# Stepwise substitutions in a minibinder against a DUF3558 domain protein

A methionine on one of the target's strands, with acidic residues nearby, marked the site where a helical minibinder rested a phenylalanine. The target was a DUF3558 domain-containing protein from Pseudonocardia, possibly just one domain of it.

Target sequence: MTHQRGLSAILLLGALTLAGCASTTAGTPTVQEAQEQAASRLPGADAGPPIDGCALLSAAEVSDLIGANDGGRPSGISTAGGGCMWENQTTYHSVTVEVGNPGSAPGGVLPKWDPMLGEERKVGTDMRDINGGIEFAAGDRDCMVQVSTTDAAADRASGLALVEKVRQRVG

Starting binder, 79 residues: NKKEEEEEKEFDLILEQVIEVYRQIYPEASYEEAKAIILEIVNKAFPKSKLMSRIKFLQQILFAYRPERAQKKAKERKQ

Predicted structure:
Amino acid sequence: MTHQRGLSAILLLGALTLAGCASTTAGTPTVQEAQEQAASRLPGADAGPPIDGCALLSAAEVSDLIGANDGGRPSGISTAGGGCMWENQTTYHSVTVEVGNPGSAPGGVLPKWDPMLGEERKVGTDMRDINGGIEFAAGDRDCMVQVSTTDAAADRASGLALVEKVRQRVG
Amino acid sequence: NKKEEEEEKEFDLILEQVIEVYRQIYPEASYEEAKAIILEIVNKAFPKSKLMSRIKFLQQILFAYRPERAQKKAKERKQ
Repeated sequence: MTHQRGLSAILLLGALTLAGCASTTAGTPTVQEAQEQAASRLPGADAGPPIDGCALLSAAEVSDLIGANDGGRPSGISTAGGGCMWENQTTYHSVTVEVGNPGSAPGGVLPKWDPMLGEERKVGTDMRDINGGIEFAAGDRDCMVQVSTTDAAADRASGLALVEKVRQRVG
Repeated sequence: NKKEEEEEKEFDLILEQVIEVYRQIYPEASYEEAKAIILEIVNKAFPKSKLMSRIKFLQQILFAYRPERAQKKAKERKQ
């Protein structure tokens, strides 16, 4: 340390390496660690790069639904899927898209309904309600879209239109 | 007000659902550990004053964790 050049100065500051993890309790993963651990366990973890969920809908498509908005915030949860939430920061109206990993809907069949989410309600052929959004398959991926404004009937109709767009774009 | 009270109850309900799914993925996490991680994720994304945004973000998180839970159940039945 004392006889070394700038690399020694870096090593003197190296004590910060453990300080960056000081907020971690024993056995509690950080946000980044939790995302990495979940992603390594998901079907299709080696299936390729993640999908850019915020690229699935254009700025015009989103603004037509909810007006001026934040441009989208990626969910960052799936390793080979992806999601995005756009929000109008004045009205709190939003558009949400989530695309699961490959194999999350094998053969285009949605996973068994989880009764923890409440009563299963069909929205259409091979589509069901999920907390006000629409769950559907795009290829072998379990997906969700949700339009959330003050008009639930219009939101459902808008959501159904988004299902078709996401199916085309996820392929 | 009444709308804010309903949204706070909805937040608490969806938060509990996310915590439960998180602990099914990470069974060694205590309730308090799981809650702290989920709230850190939500607080990083949206301030507390944006309650509906926080609810919708929790719904995205809940949806994203479902494939892992379904896969884990299938493995348990095969074993």

Every structure and binding outcome described here was computed, and none was measured. Each mutant was made from the best design so far, the incumbent, and compared with it. All substitutions were in the binder.

## Leucine in place of Phe63, methionine in place of Ala64

On the binder's third helix, Phe63 lay against target Glu98, Ile130, Glu135, Asp142, Cys143 and Met144, while Ala64 touched target Ile77. The calculation disfavored the mutant. No reliable pose emerged, so neither substitution could be singled out.

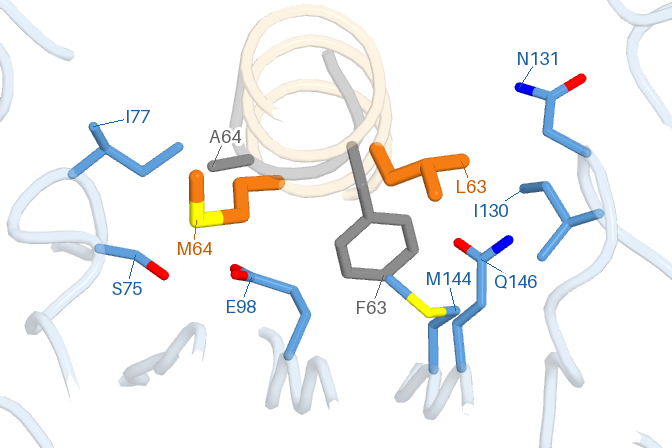
Leucine in place of Phe63 and methionine in place of Ala64 near target Ile77, Glu98 and Met144, with old side chains gray, new ones orange and target residues blue. Only one of the repeated predictions is pictured each time, with dashes for its possible hydrogen bonds; the text goes by what most predictions agree on, which may be fewer bonds.

## Histidine in place of Lys50, glutamine in place of Met52

Lys50, in a loop, grazed target Gln89, and Met52, on the third helix, had no lasting contact. This mutant was favored and became the incumbent. His50 hydrogen-bonded to target Glu87 and lay against Gln89 and Tyr92, while Gln52 stayed unengaged. The compact polar ring plausibly suited this patch, though it was never tested alone.

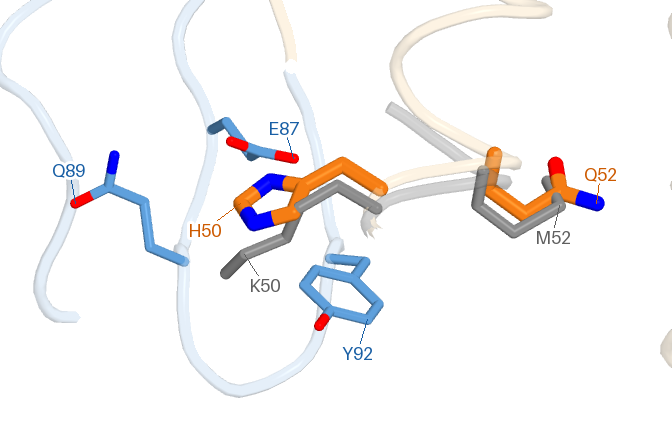
Histidine in place of Lys50 and glutamine in place of Met52, with target Glu87, Gln89 and Tyr92.

## Methionine in place of Ala64

Ala64, still touching target Ile77, was now changed by itself. The calculation disfavored the substitution and could not place the binder with confidence. There was probably too little room for a long side chain.

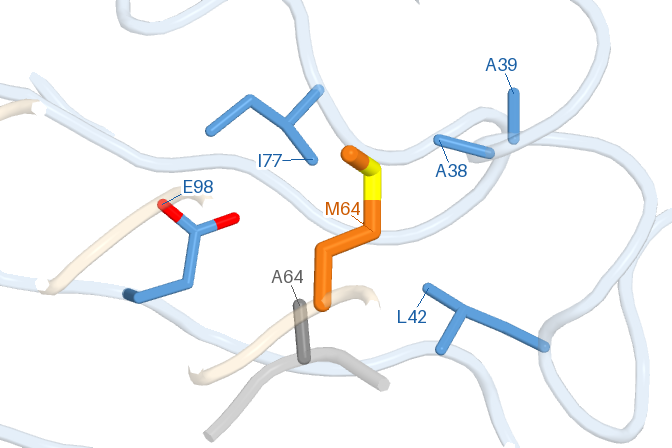
Methionine in place of Ala64, near target Leu42, Ile77 and Glu98.

## Leucine in place of Ala45, valine in place of Ile61, arginine in place of Gln71

The backbone of Ala45, on the second helix, hydrogen-bonded to target Arg73. On the third, Ile61 touched target Ile77 and Gln71 touched target Pro43. The combination was disfavored. Without a dependable pose, contacts could not explain why.

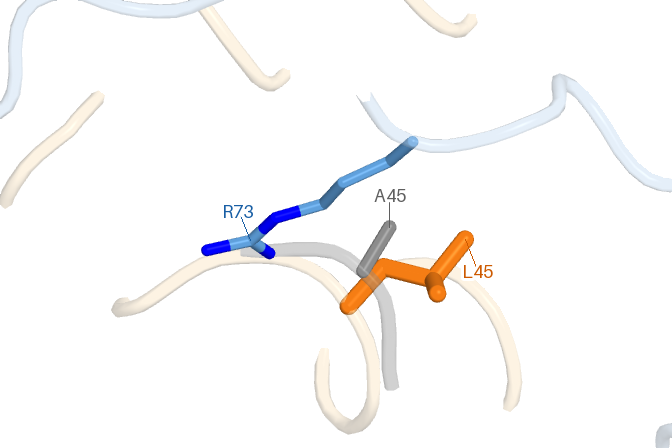
Leucine in place of Ala45 beside target Arg73, with the mutant laid onto the earlier pose.

## Glutamine in place of Pro67

Pro67 sat within the third helix, against target Pro43. The calculation strongly favored this mutant, making it the incumbent. Gln67 met target Gly100 and hydrogen-bonded to the backbone of Asn101. The pose shifted, adding bonds from binder Gln17 to target Asn131 and binder Tyr22 to target Arg41, while contacts with target Arg73 were lost. Proline cannot donate a helical hydrogen bond, so glutamine may have both steadied the helix and supplied a partner for the target's loop.

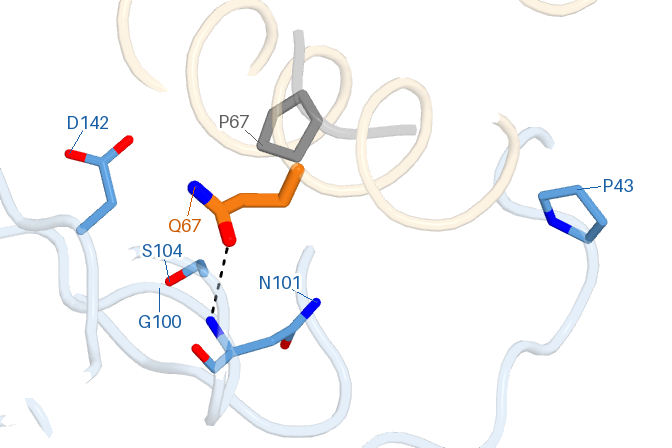
Glutamine in place of Pro67, with target Pro43, Gly100 and Asn101.

## Asparagine in place of Tyr26, alanine in place of Arg66

Tyr26, in a loop, leaned on target Arg41 and bonded to its backbone. Arg66, on the third helix, touched target Leu117 and formed a salt bridge with Glu135, close to the like-charged Arg128. The pair was disfavored. Asn26 scarcely reached target Arg41, and Ala66 kept only the Leu117 contact. Either shortening could have been responsible.

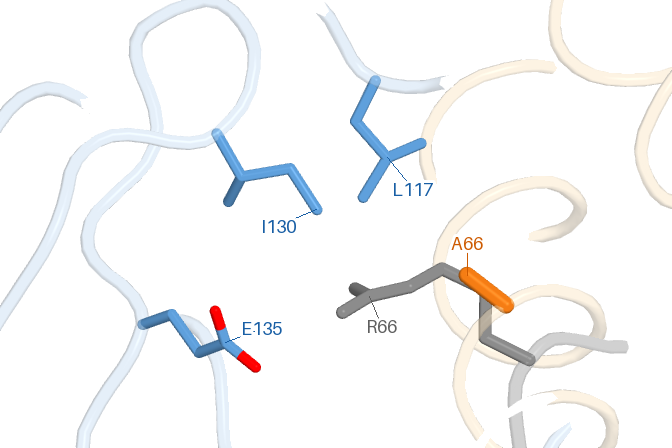
Alanine in place of Arg66, with target Leu117, Ile130 and Glu135.

## Methionine in place of Ile37, tyrosine in place of Lys44, valine in place of Phe63

On the second helix, Ile37 touched target Arg41, and Lys44 met target Ala34 and bonded to Gln37. Phe63 covered target Glu98 through Gly100 and Asp142 through Met144. The calculation strongly disfavored this mutant. In a shifted pose, Met37 lost contact, Tyr44 met target Pro29, and Val63 retained only Met144. Valine seemed too small to replace the ring, though the other substitutions may have contributed.

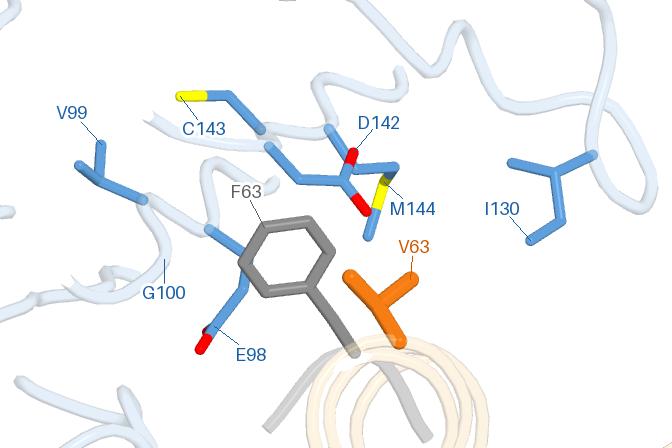
Valine in place of Phe63, with target Glu98, Asp142 and Met144.

## Glutamate in place of Ile41, arginine in place of Gln67

Ile41, on the second helix, rested on target Ala34, Gln37 and Ala38, while Gln67 engaged the target's Gly100 and Asn101. Disfavored by the calculation, the mutant adopted a different pose. Glu41 lay against target Leu13, and Arg67 bonded to target Asn131 and Ser148. Either new charge may have unsettled the earlier arrangement.

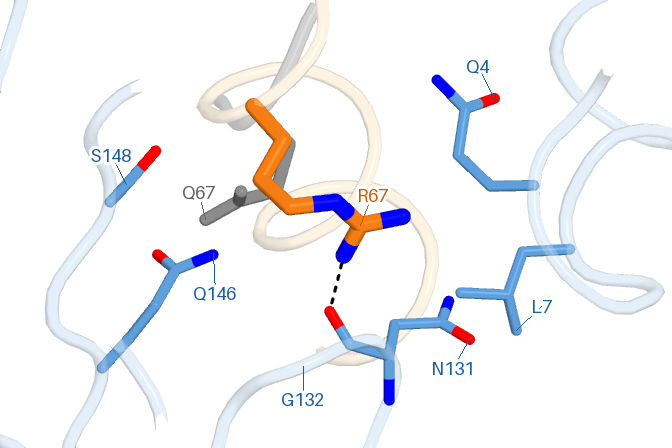
Arginine in place of Gln67 near target Asn131 and Ser148, with the old binder laid onto the new pose.

## Methionine in place of Gln17, lysine in place of Ser53

Gln17, on the first helix, touched target Leu117 and bonded to Asn131. Ser53, on the third, bonded to target Glu87. These substitutions were strongly disfavored. Met17 lay against target Met116 and Leu117, and Lys53 made a salt bridge with Glu87, but contacts elsewhere with target Arg41, Met85 and Asn131 disappeared. Lysine may have been too long for a position serine already served.

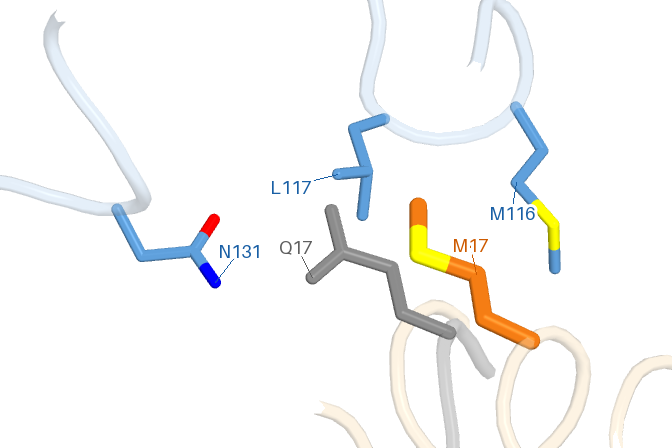
Methionine in place of Gln17, with target Met116, Leu117 and Asn131.

## Valine in place of Ile41, valine in place of Glu68

Ile41 lay along the target's Ala34, Gln37 and Ala38, and Glu68, on the third helix, touched target Leu42 and Pro43. The calculation was essentially indifferent, so the incumbent stayed. Neither valine held a steady contact, suggesting that the original contacts contributed little.

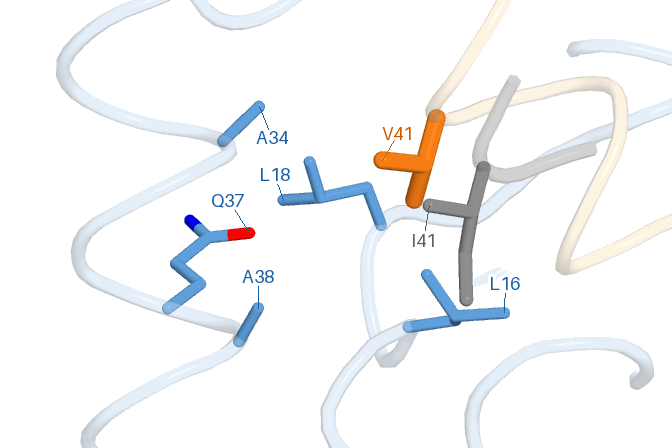
Valine in place of Ile41, near target Ala34, Gln37 and Ala38.

## Histidine in place of Gln17, leucine in place of Gln71

Gln17 engaged target Leu117 and Asn131, whereas Gln71 only brushed target Ala45, Asp46 and Asn101. The calculation strongly disfavored the pair. His17 kept only target Leu117, and Leu71 rested on target Asn101. The pose shifted, and binder Phe63 lost target Val99 and Gly100. A rigid ring at 17 or a nonpolar group beside the polar loop could each have fitted poorly.

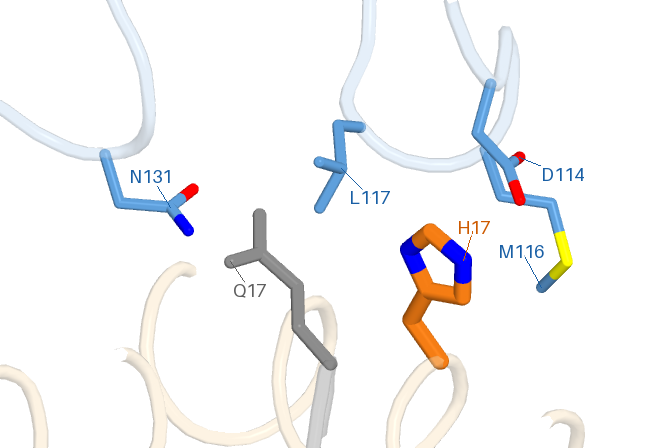
Histidine in place of Gln17, with target Met116, Leu117 and Asn131.

## Arginine in place of Glu20, arginine in place of Lys78

Glu20, on the first helix, lay against target Met116, and Lys78, near the binder's end, had no stable partner. The mutant was favored and took over as incumbent. Arg20 still touched Met116 and Arg78 remained free, so direct contacts did not explain the gain. Elsewhere, binder Lys56 reached target Gln146, and binder Gln59 bonded to the target's Ile130 backbone.

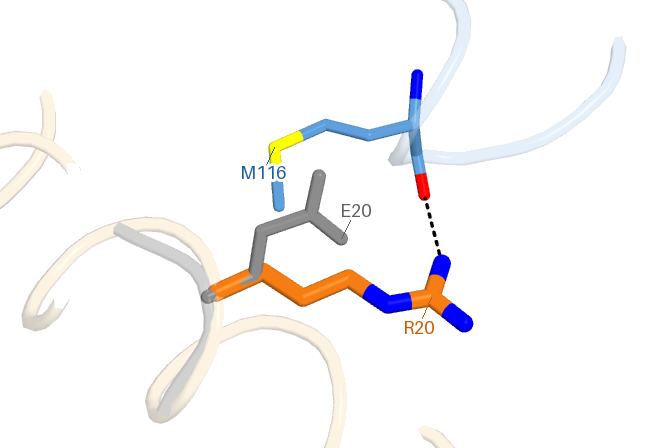
Arginine in place of Glu20, beside target Met116.

## Proline in place of Lys56, threonine in place of Phe57, glutamate in place of Gln71

On the third helix, Lys56 touched target Met85 and Gln146 and bonded to Ser148. Phe57 met target Ala34 and Gln35, and Gln71 skimmed Asn101 and nearby target residues. The mutant was neither favored nor disfavored, and was not kept. In a shifted pose, Pro56 retained target Met85, Thr57 grazed it, and Glu71 bonded to target Asn101. Gains and losses may have cancelled.

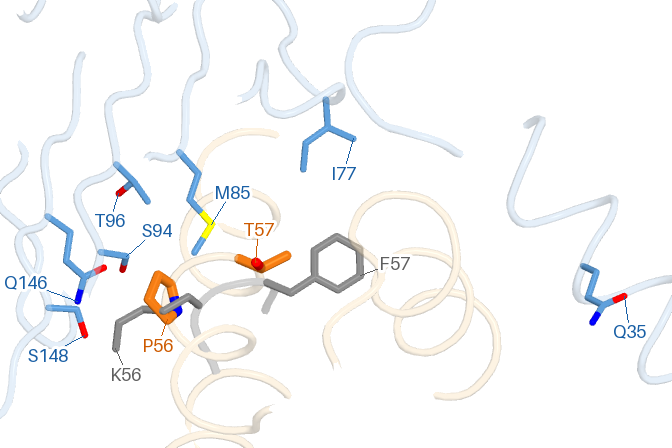
Proline in place of Lys56 and threonine in place of Phe57, with target Met85, Gln146 and Ser148.

## Lysine in place of Arg20, asparagine in place of Gln59, glutamate in place of Gln71

Arg20 touched target Met116, and Gln71 made only glancing contacts. Gln59, on the third helix, bonded to target Asn131, Gln146 and the Ile130 backbone. The calculation favored this trio, which became the incumbent. Asn59 preserved those bonds and also nestled against target Asn131 and Met144. Lys20 stayed on Met116, and Glu71 bonded to target Asn101. The shorter amide may have fitted more snugly, but no mutant isolated its effect.

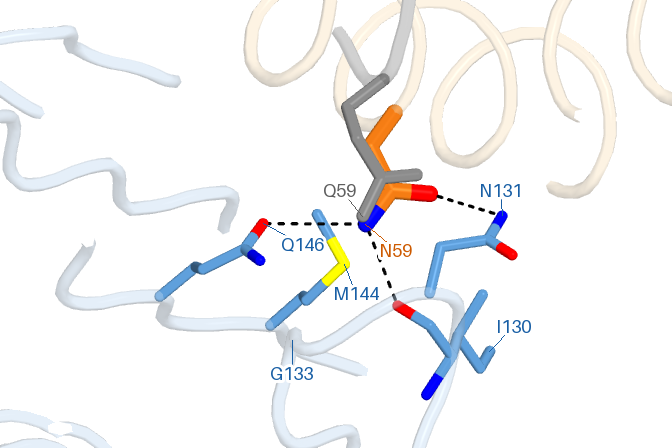
Asparagine in place of Gln59, with target Ile130, Asn131, Met144 and Gln146.

## Methionine in place of Gln17, methionine in place of Arg66

Gln17 bonded to target Asn131, Arg66 paired with target Glu135, and both touched Leu117. The calculation showed no real preference, and the incumbent stood. The pose shifted, with both methionines on target Leu117 and Met17 also against Asn131. Neither the hydrogen bond nor the salt bridge appeared essential, perhaps partly because methionine avoided repulsion from target Arg128. This also cast suspicion on Lys53 in the earlier Met17 mutant, although the backgrounds differed.

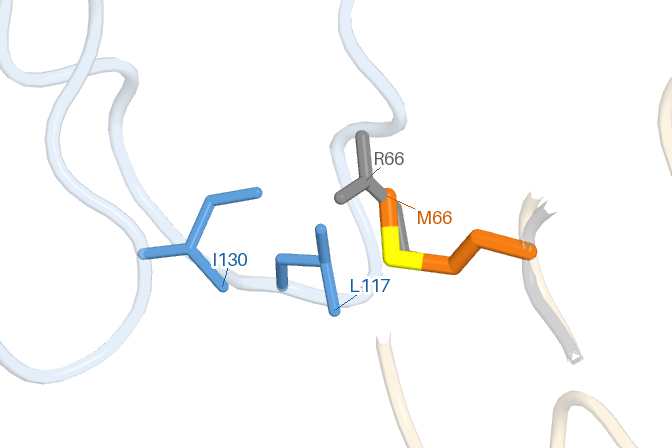
Methionine in place of Arg66 near target Leu117 and Ile130, with the old binder laid onto the new pose.

## Arginine in place of Glu40, leucine in place of Phe63

Glu40, on the second helix, had no consistent partner, while Phe63 spanned target Glu98, Gly100, Asp142, Cys143 and Met144. This mutant was strongly disfavored, and its pose was uncertain. Losing the broad ring was the likelier cause, since every mutant lacking it had been disfavored, though always with other substitutions present.

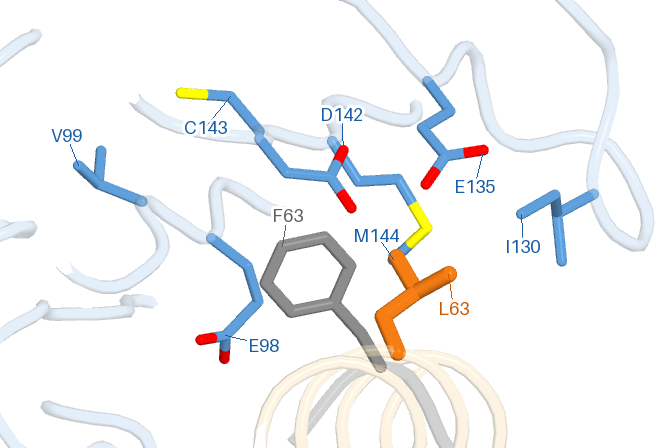
Leucine in place of Phe63 near target Glu98, Asp142 and Met144, with the mutant laid onto the earlier pose.

## Glutamine in place of Glu40

The unengaged Glu40 was next replaced alone. The calculated outcome hardly moved, leaving the incumbent in place. Gln40 found no partner either, so the negative charge appeared dispensable.

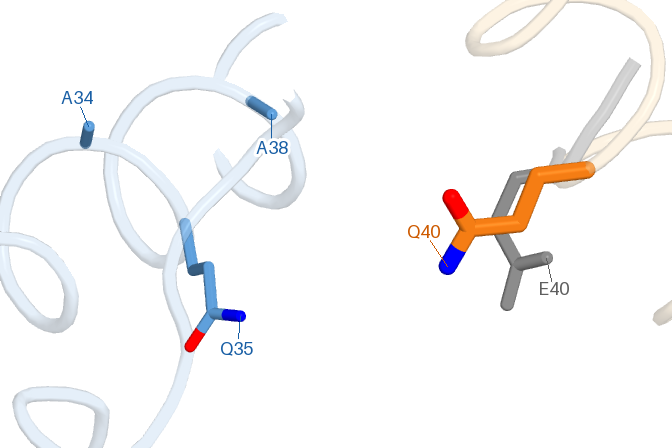
Glutamine in place of Glu40, with target Ala34, Gln35 and Ala38.

## Tyrosine in place of Glu40, methionine in place of Ile61

Glu40 stood clear of the target, and Ile61 touched target Ile77. The calculation rated the mutant about level with the incumbent, which was retained. Tyr40 reached target Ala34, Gln35 and Ala38, and Met61 kept the Ile77 contact. Extra contact in this region brought no evident benefit.

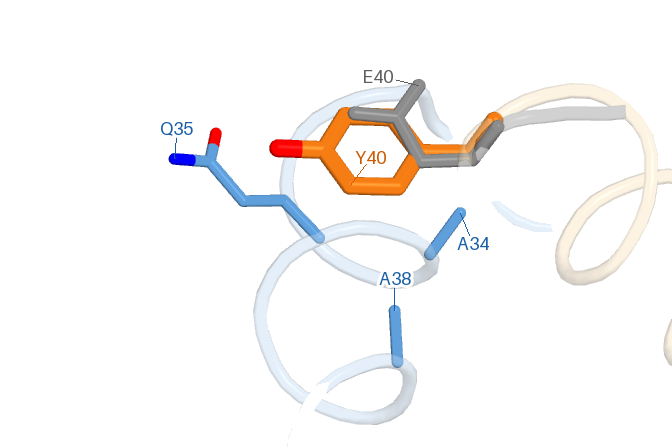
Tyrosine in place of Glu40, with target Ala34, Gln35 and Ala38.

## The resulting design

The best design carried Lys20, His50, Gln52, Asn59, Gln67, Glu71 and Arg78. The calculation strongly favored it over the starting binder, and its predicted interface was confident.

Final sequence: NKKEEEEEKEFDLILEQVIKVYRQIYPEASYEEAKAIILEIVNKAFPKSHLQSRIKFLNQILFAYRQERAEKKAKERRQ

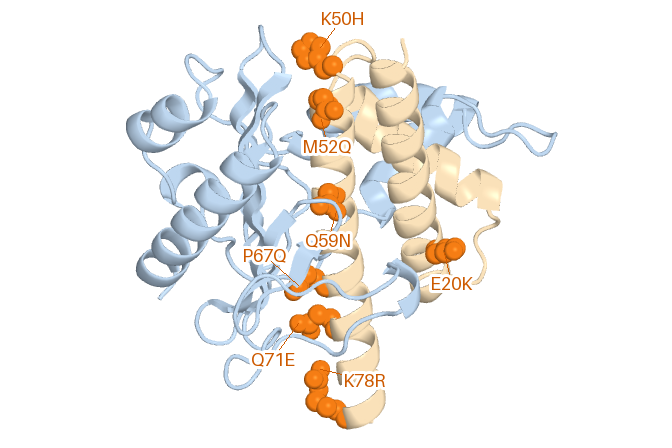
The whole final complex, with the target pale blue, the binder pale orange and side chains that differ from the start as orange spheres.

## What the predictions favored against this target

The binder's third helix carried most of the modelled interface. The predictions favored keeping Phe63 across target Glu98 and Asp142 through Met144, with a small alanine at 64 beside target Ile77. The clearest single gain came from glutamine in place of Pro67, which bonded to target Asn101 and, in the final design, Asp142.

Polar side chains surrounded this center in the favored designs. Binder Asn59 met target Ile130, Asn131 and Gln146, the unvaried Gln60 met target Cys84 and Glu98, and Glu71 met target Asn101. Binder His50 and Ser53 shared target Glu87. Long side chains at binder positions 17, 20 and 66 covered target Met116 and Leu117, with methionine tolerated at 17 and 66 together. Contacts from binder positions 40, 41 and 68 seemed to matter little.

The predictions argued most directly against methionine at 64 and proline at 67. Smaller aliphatic residues at 63, lysine at 53, histidine at 17 and arginine at 67 also looked best avoided, although each was disfavored only in combination with other substitutions.